# Mutations in an antibody Fv directed at an Actinomycetes response regulator

The target was a response regulator transcription factor from Actinomycetes, possibly a single domain of it: MEVVHLTRTELLVLRELTTGQTLAKVAGTTFTSVNTIKTHVRSIYRKLGVGSRAEAIARARELRLLK

The starting Fv, numbered sequentially along each chain, was: VH: EVQLVESGGGVVQPGGSLRLSCAASGFTLSSYDMHWVRQAPGKGLEWVSVIEGGTGRTYYADSVKGRFSISRDDSKNSLYLQMNSLRTEDTALYYCAKEDDLDDEEDGDFFFAMDVWGQGTTVTVSS VL: QSVLTQPPSASGTPGQRVTISCSGSSSNFGSSGVNWYQQLPGTAPKLLIYSNNKRPSGVPDRFSGSKSGTSASLAISGLQSEDEADYYCAALMSGGGYVFGGGTKLTVL

Co-folded model of the target and the binder:
């Protein structure tokens, strides 16, 4: 059993990644910068052990972090 | 030009301590995930530790947890590795490496890799 | 912790195509991207492939990568004598760290 703990902000960013929007638009929606989104995405990828947005979404669904 | 220069290697006895430094130029070190990777003589690469850009969250390989501590000093644009309770198996060439997103023409993702490496500093642990 | 397995050596003659495999023993390896590093003798590692199959600027297109399930492959076509080096796969694993394969020493005959 794998246990992955995303922060509240990381989970918000992860959910926004599923929308297909650009990272600039994700930053706008969350009232932050693209560089801040990059920091969260890097942390999300590290916690999930993945290297891309598509892999992050697939892994998050596998772990039931998304609905 | 982006450069990483490691220093502080040397010869120490088992149980000793050593602090490695990595001086960065051409970029702001605290904005990037920074890694230590080591290579024992005649052996392969072994990831040691990372400090995350921004947050400063740290991660360690199991082989060094509790003995090594990664840190940075933003005012000196430098990365450090404090190595305590050294063992002979810690003998290696120690590299620092910068992780960054690689350019992608498609808007919508980041692709992270350790794209810039220093030339390493040698640590020898022997009696 | 998962171990990435590579053959310890590979060889070829100039002009040939050679492949180097990398396989993981952990289920989360199937979800991770694979990076490849080239280490020429006496030098620091150099990023060769990232995200399974992408080349950084300056890497010739005769280097290619792929990944399927828990197995990844680096292919070098048009083999040249300067390709003689050690090659490492690497992946980011859950728990926050990279894991490297054991490395493959490529000899150009």
């Amino acid at each position: 059993m794998e246990v992955v703990h995303l922060t509240r902000t990381e989970l918000l960013v992860l959910r926004e990644l599923t929308t297909g929007q650009t990272l600039a638009k994700v930053a706008g929606t969350t009232f932050t910068s693209v560089n801040t989104i990059k920091t969260h995405v890097r942390s999300i990828y590290r916690k999930l052990g993945v290297g891309s947005r598509a892999e992050a979404i697939a892994r998050a669904r596998e772990l039931r972090l998304l609905k | 030009e982006v450069q990483l220069v490691e220093s502080g290697g040397g010869v120490v006895q088992p149980g000793g301590s050593l602090r490695l430094s990595c001086a960065a130029s051409g970029f702001t070190l605290s904005s990037y995930d920074m890694h230590w990777v080591r290579q024992a003589p005649g052996k392969g690469l072994e990831w040691v530790s990372v400090i995350e850009g921004g947050t400063g969250r740290t991660y360690y390989a199991d082989s060094v947890k509790g003995r090594f501590s990664i840190s940075r000093d933003d005012s000196k644009n430098s990365l450090y590795l404090q190595m305590n309770s050294l063992r002979t198996e810690d003998t290696a060439l120690y590299y620092c490496a910068k992780e960054d997103d690689l350019d992608d023409e498609e808007d919508g993702d980041f692709f992270f890799a350790m794209d810039v490496w220093g030339q390493g500093t040698t640590v020898t642990v022997s009696s | 912790q998962s171990v990435l397995t590579q053959p310890p050596s590979a060889s070829g003659t100039p002009g040939q195509r050679v492949t180097i495999s990398c396989s993981g023993s952990s289920s989360n390896f199937g979800s991770s991207g694979v990076n490849w590093y080239q280490q020429l003798p006496g030098t620091a590692p150099k990023l060769l492939i990232y995200s399974n199959n992408k080349r950084p600027s300056g890497v010739p297109d005769r280097f290619s990568g792929s990944k399927s399930g828990t197995s990844a492959s680096l292919a070098i076509s048009g083999l040249q004598s300067e390709d003689e080096a050690d090659y490492y796969c690497a992946a980011l694993m859950s728990g926050g760290g990279y894991v490297f394969g054991g490395g493959t020493k490529l000899t150009v005959l």

All structures and outcomes described here were predicted computationally, and none was measured.

## Heavy-chain D101->N, G108->L and F110->V with light-chain G97->K

Heavy-chain D101->N, G108->L and F110->V, combined with light-chain G97->K, were expected to enhance affinity. In the heavy chain, L108 kept a backbone hydrogen bond to target R53 and added packing against T22, while D107 gained a hydrogen bond to the backbone of target A24. Heavy-chain N101 gave up a salt bridge to target K38, and the smaller heavy-chain V110 left target L23 but stayed against K38 and V41. Light-chain position 97 had no lasting contact before or after. No single mutation could be credited, and all four were carried forward.

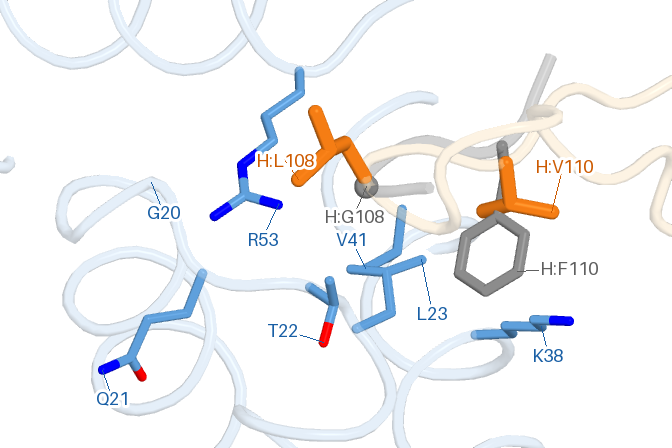
Heavy-chain F110->V and G108->L are shown near target T22, L23, K38, V41 and R53, with old side chains gray, new ones orange and target residues blue. Here and below, any dashes link polar atoms that lie close in one sampled model; the text goes by what most predictions agree on, which may be fewer bonds.

## Heavy-chain D103->E with light-chain G33->S

Heavy-chain D103->E with light-chain G33->S was predicted to be harmless but no improvement. The glutamate lost the aspartate's salt bridge to target K38, whereas the serine brought new packing on target G51 and a backbone hydrogen bond to E55. Loss and gain may have cancelled, and neither mutation was kept.

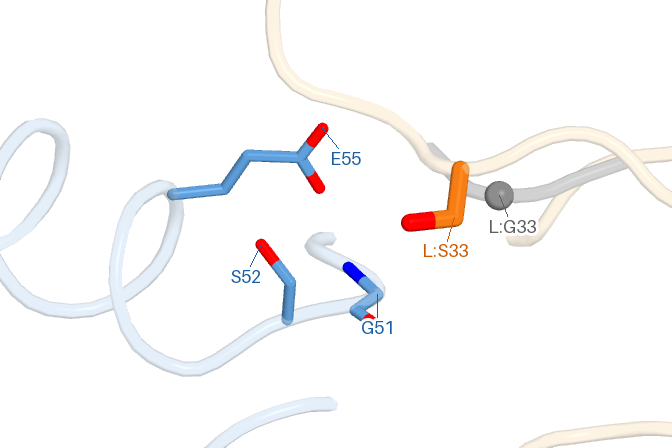
Light-chain G33->S is shown beside target G51, S52 and E55.

## Heavy-chain F112->S

The modelled interaction got weaker with heavy-chain F112->S. The phenylalanine in CDR-H3 had rested against target R42 and Y45, while serine only grazed R42. A small polar group probably could not replace the broad surface that a ring offers to arginine and tyrosine, and the phenylalanine stayed.

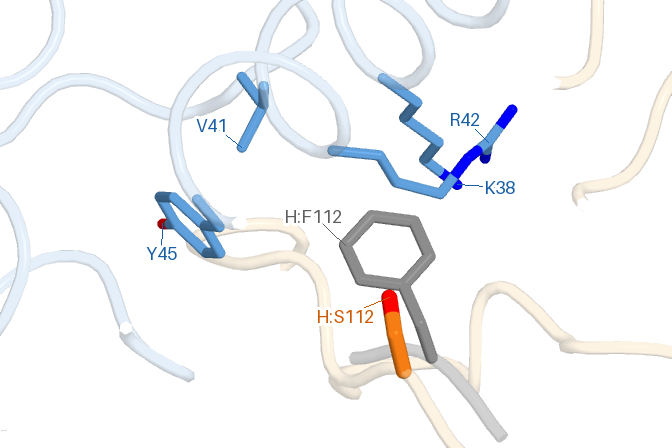
Heavy-chain F112->S is shown with target K38, V41, R42 and Y45.

## Light-chain S31->Y and S32->Q

The mutant with light-chain S31->Y and S32->Q ranked worse than the best design so far and was discarded. Both CDR-L1 serines had merely skimmed the target. Tyrosine now lay against target G49 and V50, and glutamine hydrogen-bonded to the backbone of target Y45 and V50. These added contacts did not explain the decline, although the loss of the salt bridge between heavy-chain E99 and target R42 may have contributed.

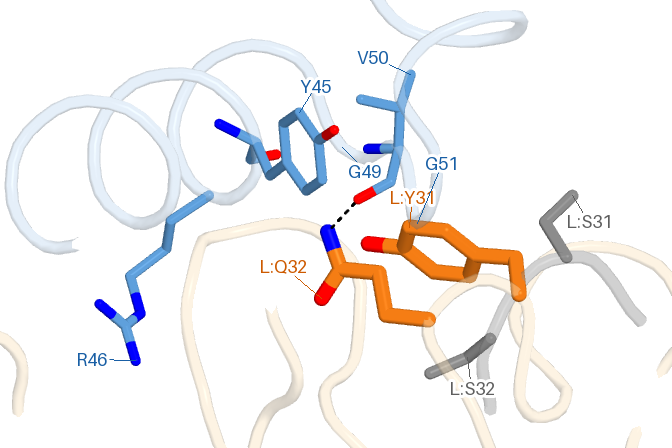
Light-chain S31->Y and S32->Q are shown near target Y45, G49, V50 and G51, with the old binder laid onto the new pose.

## Heavy-chain Y59->Q and E99->D

Heavy-chain Y59->Q and E99->D were together expected to reduce affinity and were not retained. Both withdrew from target R46: glutamine lost the tyrosine's packing, and aspartate, one methylene shorter than glutamate, kept only the salt bridge to target R42. This suggested that reach mattered as well as charge.

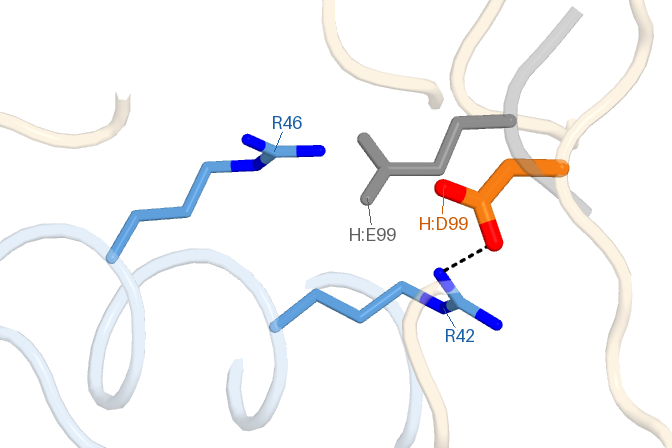
Heavy-chain E99->D is shown with target R42 and R46.

## Heavy-chain D107->E

Heavy-chain D107->E left the predicted affinity about unchanged. The backbone hydrogen bond with target L23 survived, and packing on T22 replaced the hydrogen bond to the A24 backbone. The exchange appeared even, and the aspartate remained.

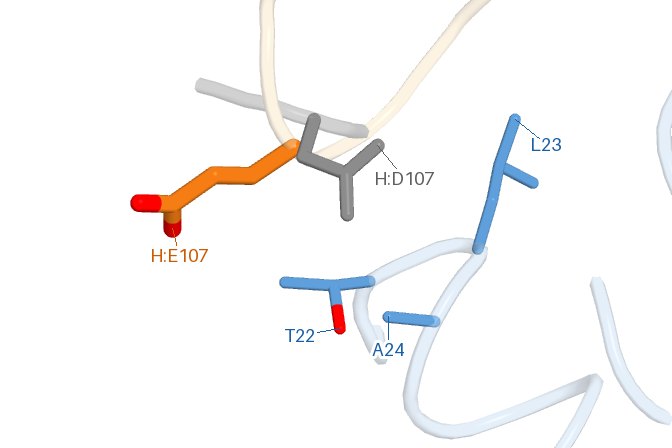
Heavy-chain D107->E is shown beside target T22, L23 and A24.

## Heavy-chain D33->N and Y59->A

Heavy-chain D33->N with Y59->A was predicted to be severely damaging and was dropped. The mutant could not be placed reliably on the target, so its contacts were unknown. The aspartate had formed a salt bridge with target R46 and the tyrosine had packed against it, so removing both charge and ring plausibly undid an anchor.

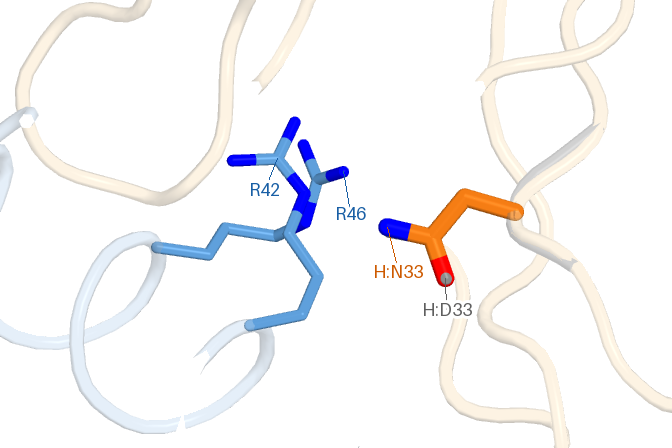
Heavy-chain D33->N is shown near target R42 and R46, with the mutant laid onto the earlier design's pose.

## Heavy-chain V50->P and E106->P

Heavy-chain V50->P and E106->P were predicted to be harmful as a pair and were left behind. Before and after, these positions only brushed target R46 and T22, respectively. However, heavy-chain E52 lost its packing on target R46, and heavy-chain D107 its hydrogen bond to target A24. Proline restricts the backbone and may have displaced these neighbours.

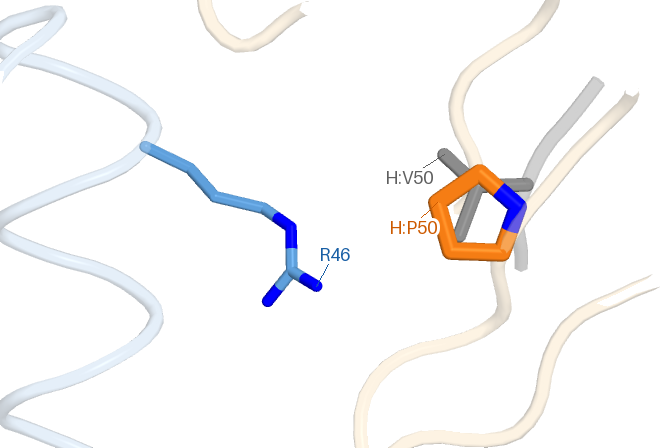
Heavy-chain V50->P is shown with target R46.

## Heavy-chain V110->I

With heavy-chain V110->I, the modelled interaction got much weaker. Isoleucine kept valine's packing on target K38 and V41 and extended it to R42 and Y45, while heavy-chain E52 stopped packing on target R46. The extra methylene may have crowded the site, but the contacts did not account for so large an effect. Valine was retained.

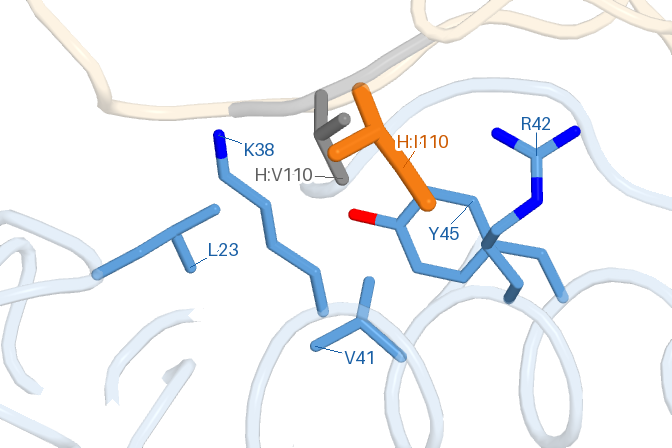
Heavy-chain V110->I is shown among target K38, V41, R42 and Y45.

## Heavy-chain N101->E, D107->K and D109->G with light-chain L92->I

Heavy-chain N101->E, D107->K and D109->G with light-chain L92->I ranked worse, and none was kept. Glycine surrendered the aspartate's hydrogen bonds to target Y45 and the R53 backbone. In a shifted pose, the lysine's backbone bonded to target R53 in place of L23, the glutamate hardly reached target R42, and the isoleucine packed on target G49 as well as R46. Losing the heavy-chain D109 side chain may have loosened CDR-H3, although its effect was not isolated.

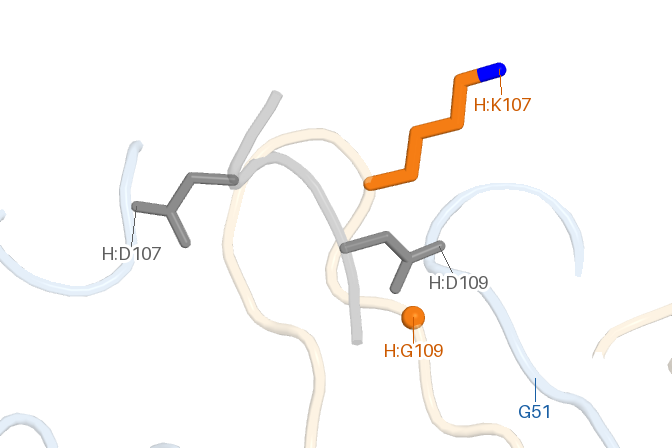
Heavy-chain D107->K and D109->G are shown near target G51, with the old binder laid onto the new pose.

## Heavy-chain G53->R with light-chain G95->D

Heavy-chain G53->R and light-chain G95->D were expected to reduce affinity and were set aside. Where glycine had scarcely met the target, arginine packed on target K38, T39 and R42 and hydrogen-bonded to T39. It also placed a positive charge close to R42, and repulsion may have outweighed the gains. Light-chain position 95 made no stable contact in either form, though losing its glycine could also have mattered.

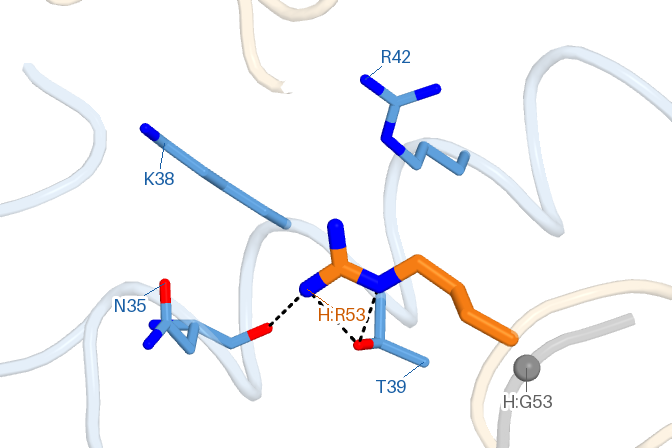
Heavy-chain G53->R is shown with target N35, K38, T39 and R42.

## Light-chain S94->I

Light-chain S94->I was predicted to be advantageous. Serine had made no lasting contact, whereas isoleucine reached from CDR-L3 to target E2, V4, L48 and L63, a largely hydrophobic patch that probably suited a branched aliphatic side chain. The pose shifted, giving heavy-chain R57 a salt bridge to target E10, and heavy-chain L108 and V110 backbone hydrogen bonds to target Y45 and G51, respectively. Some CDR-H3 contacts with target T22, L23 and A24 were lost. This mutant became the best design so far.

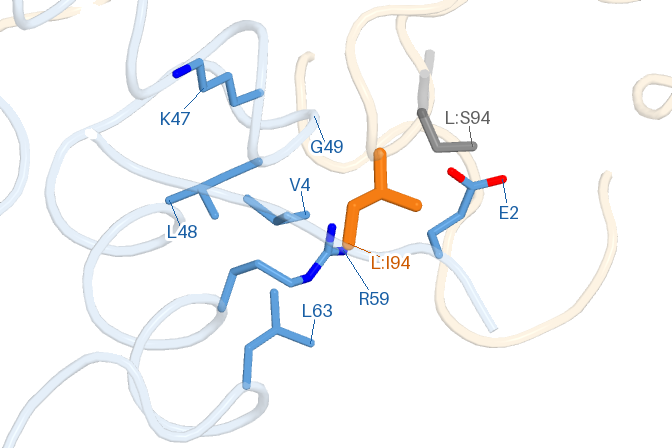
Light-chain S94->I is shown among target E2, V4, L48 and L63.

## Light-chain S31->H and L92->Y

Light-chain S31->H and L92->Y were predicted to be tolerated, without benefit, and were not adopted. Histidine packed on target R59, to which serine had hydrogen-bonded, and bonded to E62 instead. Tyrosine kept leucine's contact with target G49 but exchanged R46 for R42. Heavy-chain contacts returned at target T22 and L23 as others were lost at S43, Y45 and K47, an apparently balanced trade.

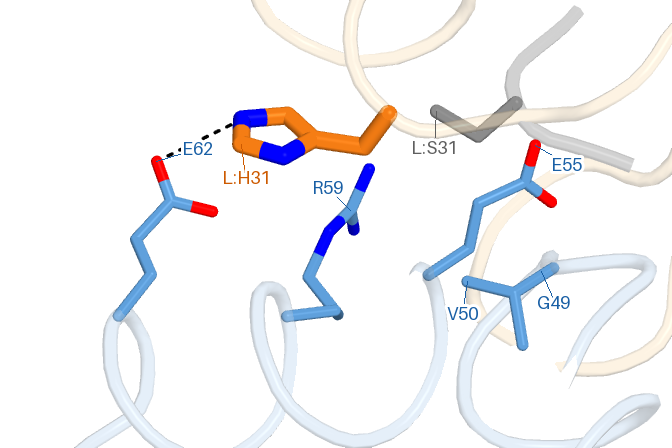
Light-chain S31->H is shown near target V50, E55, R59 and E62.

## Heavy-chain T55->H with light-chain S32->Y, L92->Y and M93->T

The mutant combining heavy-chain T55->H with light-chain S32->Y, L92->Y and M93->T ranked far worse and was discarded. Light-chain position 32 moved from target V50 to G49, and light-chain Y92 lost the leucine's packing on target R46 and G49. The other two positions had little contact either way. Heavy-chain E52 also let go of target S43. Because L92->Y had been tolerated in the previous mutant, the damage probably involved the other mutations or their combination with it.

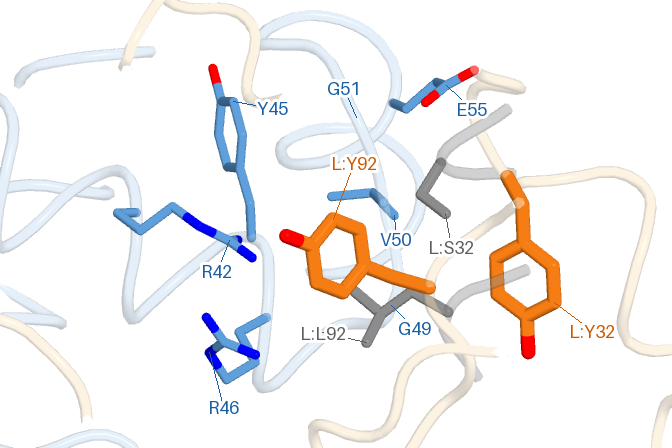
Light-chain S32->Y and L92->Y are shown with target R42, R46, G49 and V50.

## Heavy-chain G54->K and D103->F

The modelled interaction got stronger with heavy-chain G54->K and D103->F. Lysine packed on target T39, which glycine had only grazed. The aspartate had by now little contact with target K38, whereas phenylalanine lay against L23, K38 and V41, probably exploiting their aliphatic surfaces. Target R42 also gained a backbone hydrogen bond with heavy-chain L102 and packing from heavy-chain F112. Both mutations were carried forward.

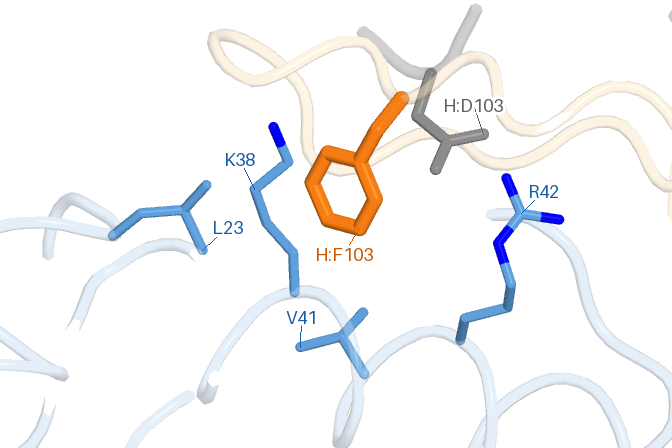
Heavy-chain D103->F is shown with target L23, K38, V41 and R42.

## Heavy-chain F112->D

Heavy-chain F112->D was predicted to be harmful and was not kept. The ring had covered target R42, Y45 and R46, but aspartate found no stable partner despite the nearby arginines. As with serine earlier, the result suggested that this position needed bulk for packing.

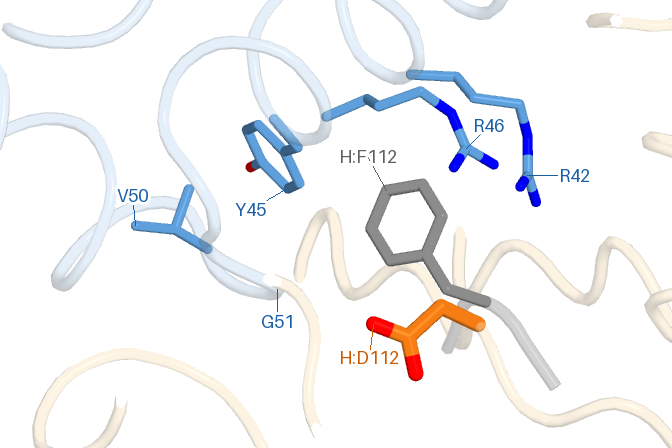
Heavy-chain F112->D is shown near target R42, Y45 and R46.

## Heavy-chain R57->V and L108->S with light-chain G96->S and K97->V

Heavy-chain R57->V and L108->S with light-chain G96->S and K97->V were expected to reduce affinity greatly, and all were rejected. The valines made no stable contacts, abolishing the arginine's salt bridge to target E10 and the lysine's to target E2. Heavy-chain S108 hydrogen-bonded to target R53 but lost the leucine's packing on L23, while light-chain S96 stayed on target R46. The pose shifted. The missing salt bridges were a plausible cause, though not an isolated one.

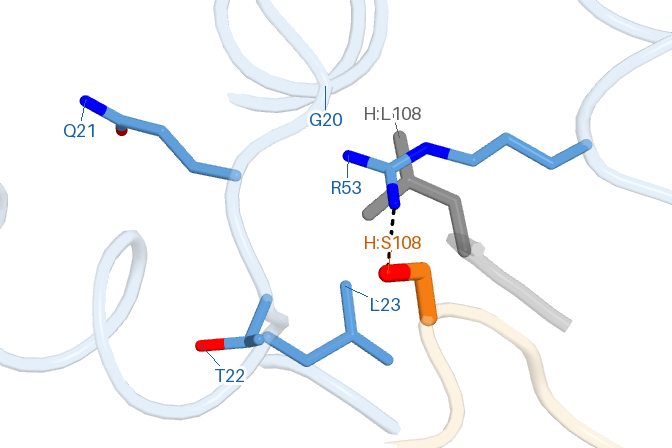
Heavy-chain L108->S is shown near target T22, L23 and R53, with the old binder laid onto the new pose.

## Heavy-chain F103->D

The reversion heavy-chain F103->D ranked worse. Packing on target L23, K38 and V41 gave way to a glancing contact with K38, and the contacts of heavy-chain L102 and F112 with target R42 disappeared. Since heavy-chain K54 was still present, this isolated a predicted benefit of the phenylalanine, which was retained.

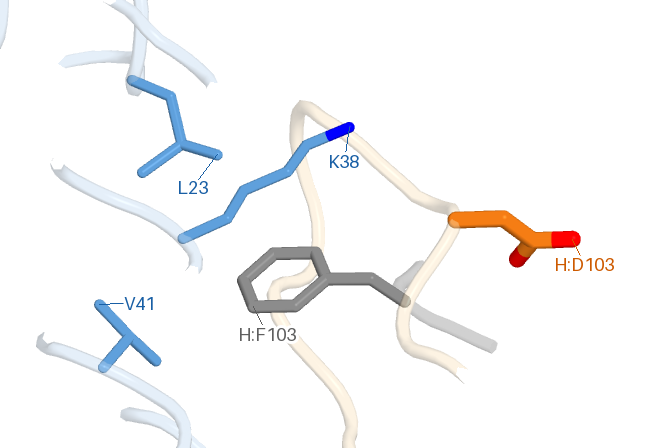
Heavy-chain F103->D is shown with target L23, K38 and V41.

## The accumulated mutations and the target's preferences

The best design overall carried heavy-chain G54->K, D101->N, D103->F, G108->L and F110->V with light-chain S94->I and G97->K. It ranked far better than the starting Fv, and its interface was predicted with confidence.

Its sequence was: VH: EVQLVESGGGVVQPGGSLRLSCAASGFTLSSYDMHWVRQAPGKGLEWVSVIEGKTGRTYYADSVKGRFSISRDDSKNSLYLQMNSLRTEDTALYYCAKEDNLFDEEDLDVFFAMDVWGQGTTVTVSS VL: QSVLTQPPSASGTPGQRVTISCSGSSSNFGSSGVNWYQQLPGTAPKLLIYSNNKRPSGVPDRFSGSKSGTSASLAISGLQSEDEADYYCAALMIGGKYVFGGGTKLTVL

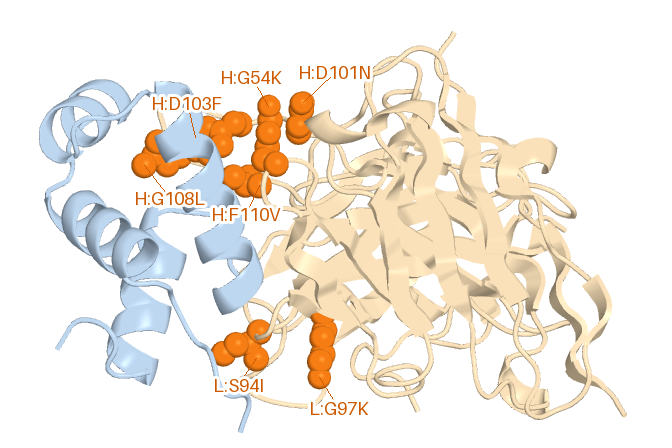
The whole complex is shown with the target pale blue, the binder pale orange and the side chains that differ from the start as orange spheres.

The predictions favored a binder centred on target R42 and R46, with acidic side chains at heavy-chain D33, E52 and E99 and aromatic packing from heavy-chain Y59 and F112. Around this core they favored hydrophobic side chains on two patches: heavy-chain F103 on target L23, K38 and V41, and light-chain I94 on target V4, L48 and L63. Basic residues at heavy-chain R57 and light-chain K97 paired with target E10 and E2, and heavy-chain L108 packed on target L23 and R53, although these three were tested only in combinations.

The predictions disfavored small polar residues at heavy-chain position 112 and isoleucine in place of heavy-chain V110. Less directly, they argued against stripping partners from target R46, placing arginine beside target R42, and introducing prolines at heavy-chain positions 50 and 106. Extra contacts alone were a poor guide, since several mutants gained them and still ranked worse.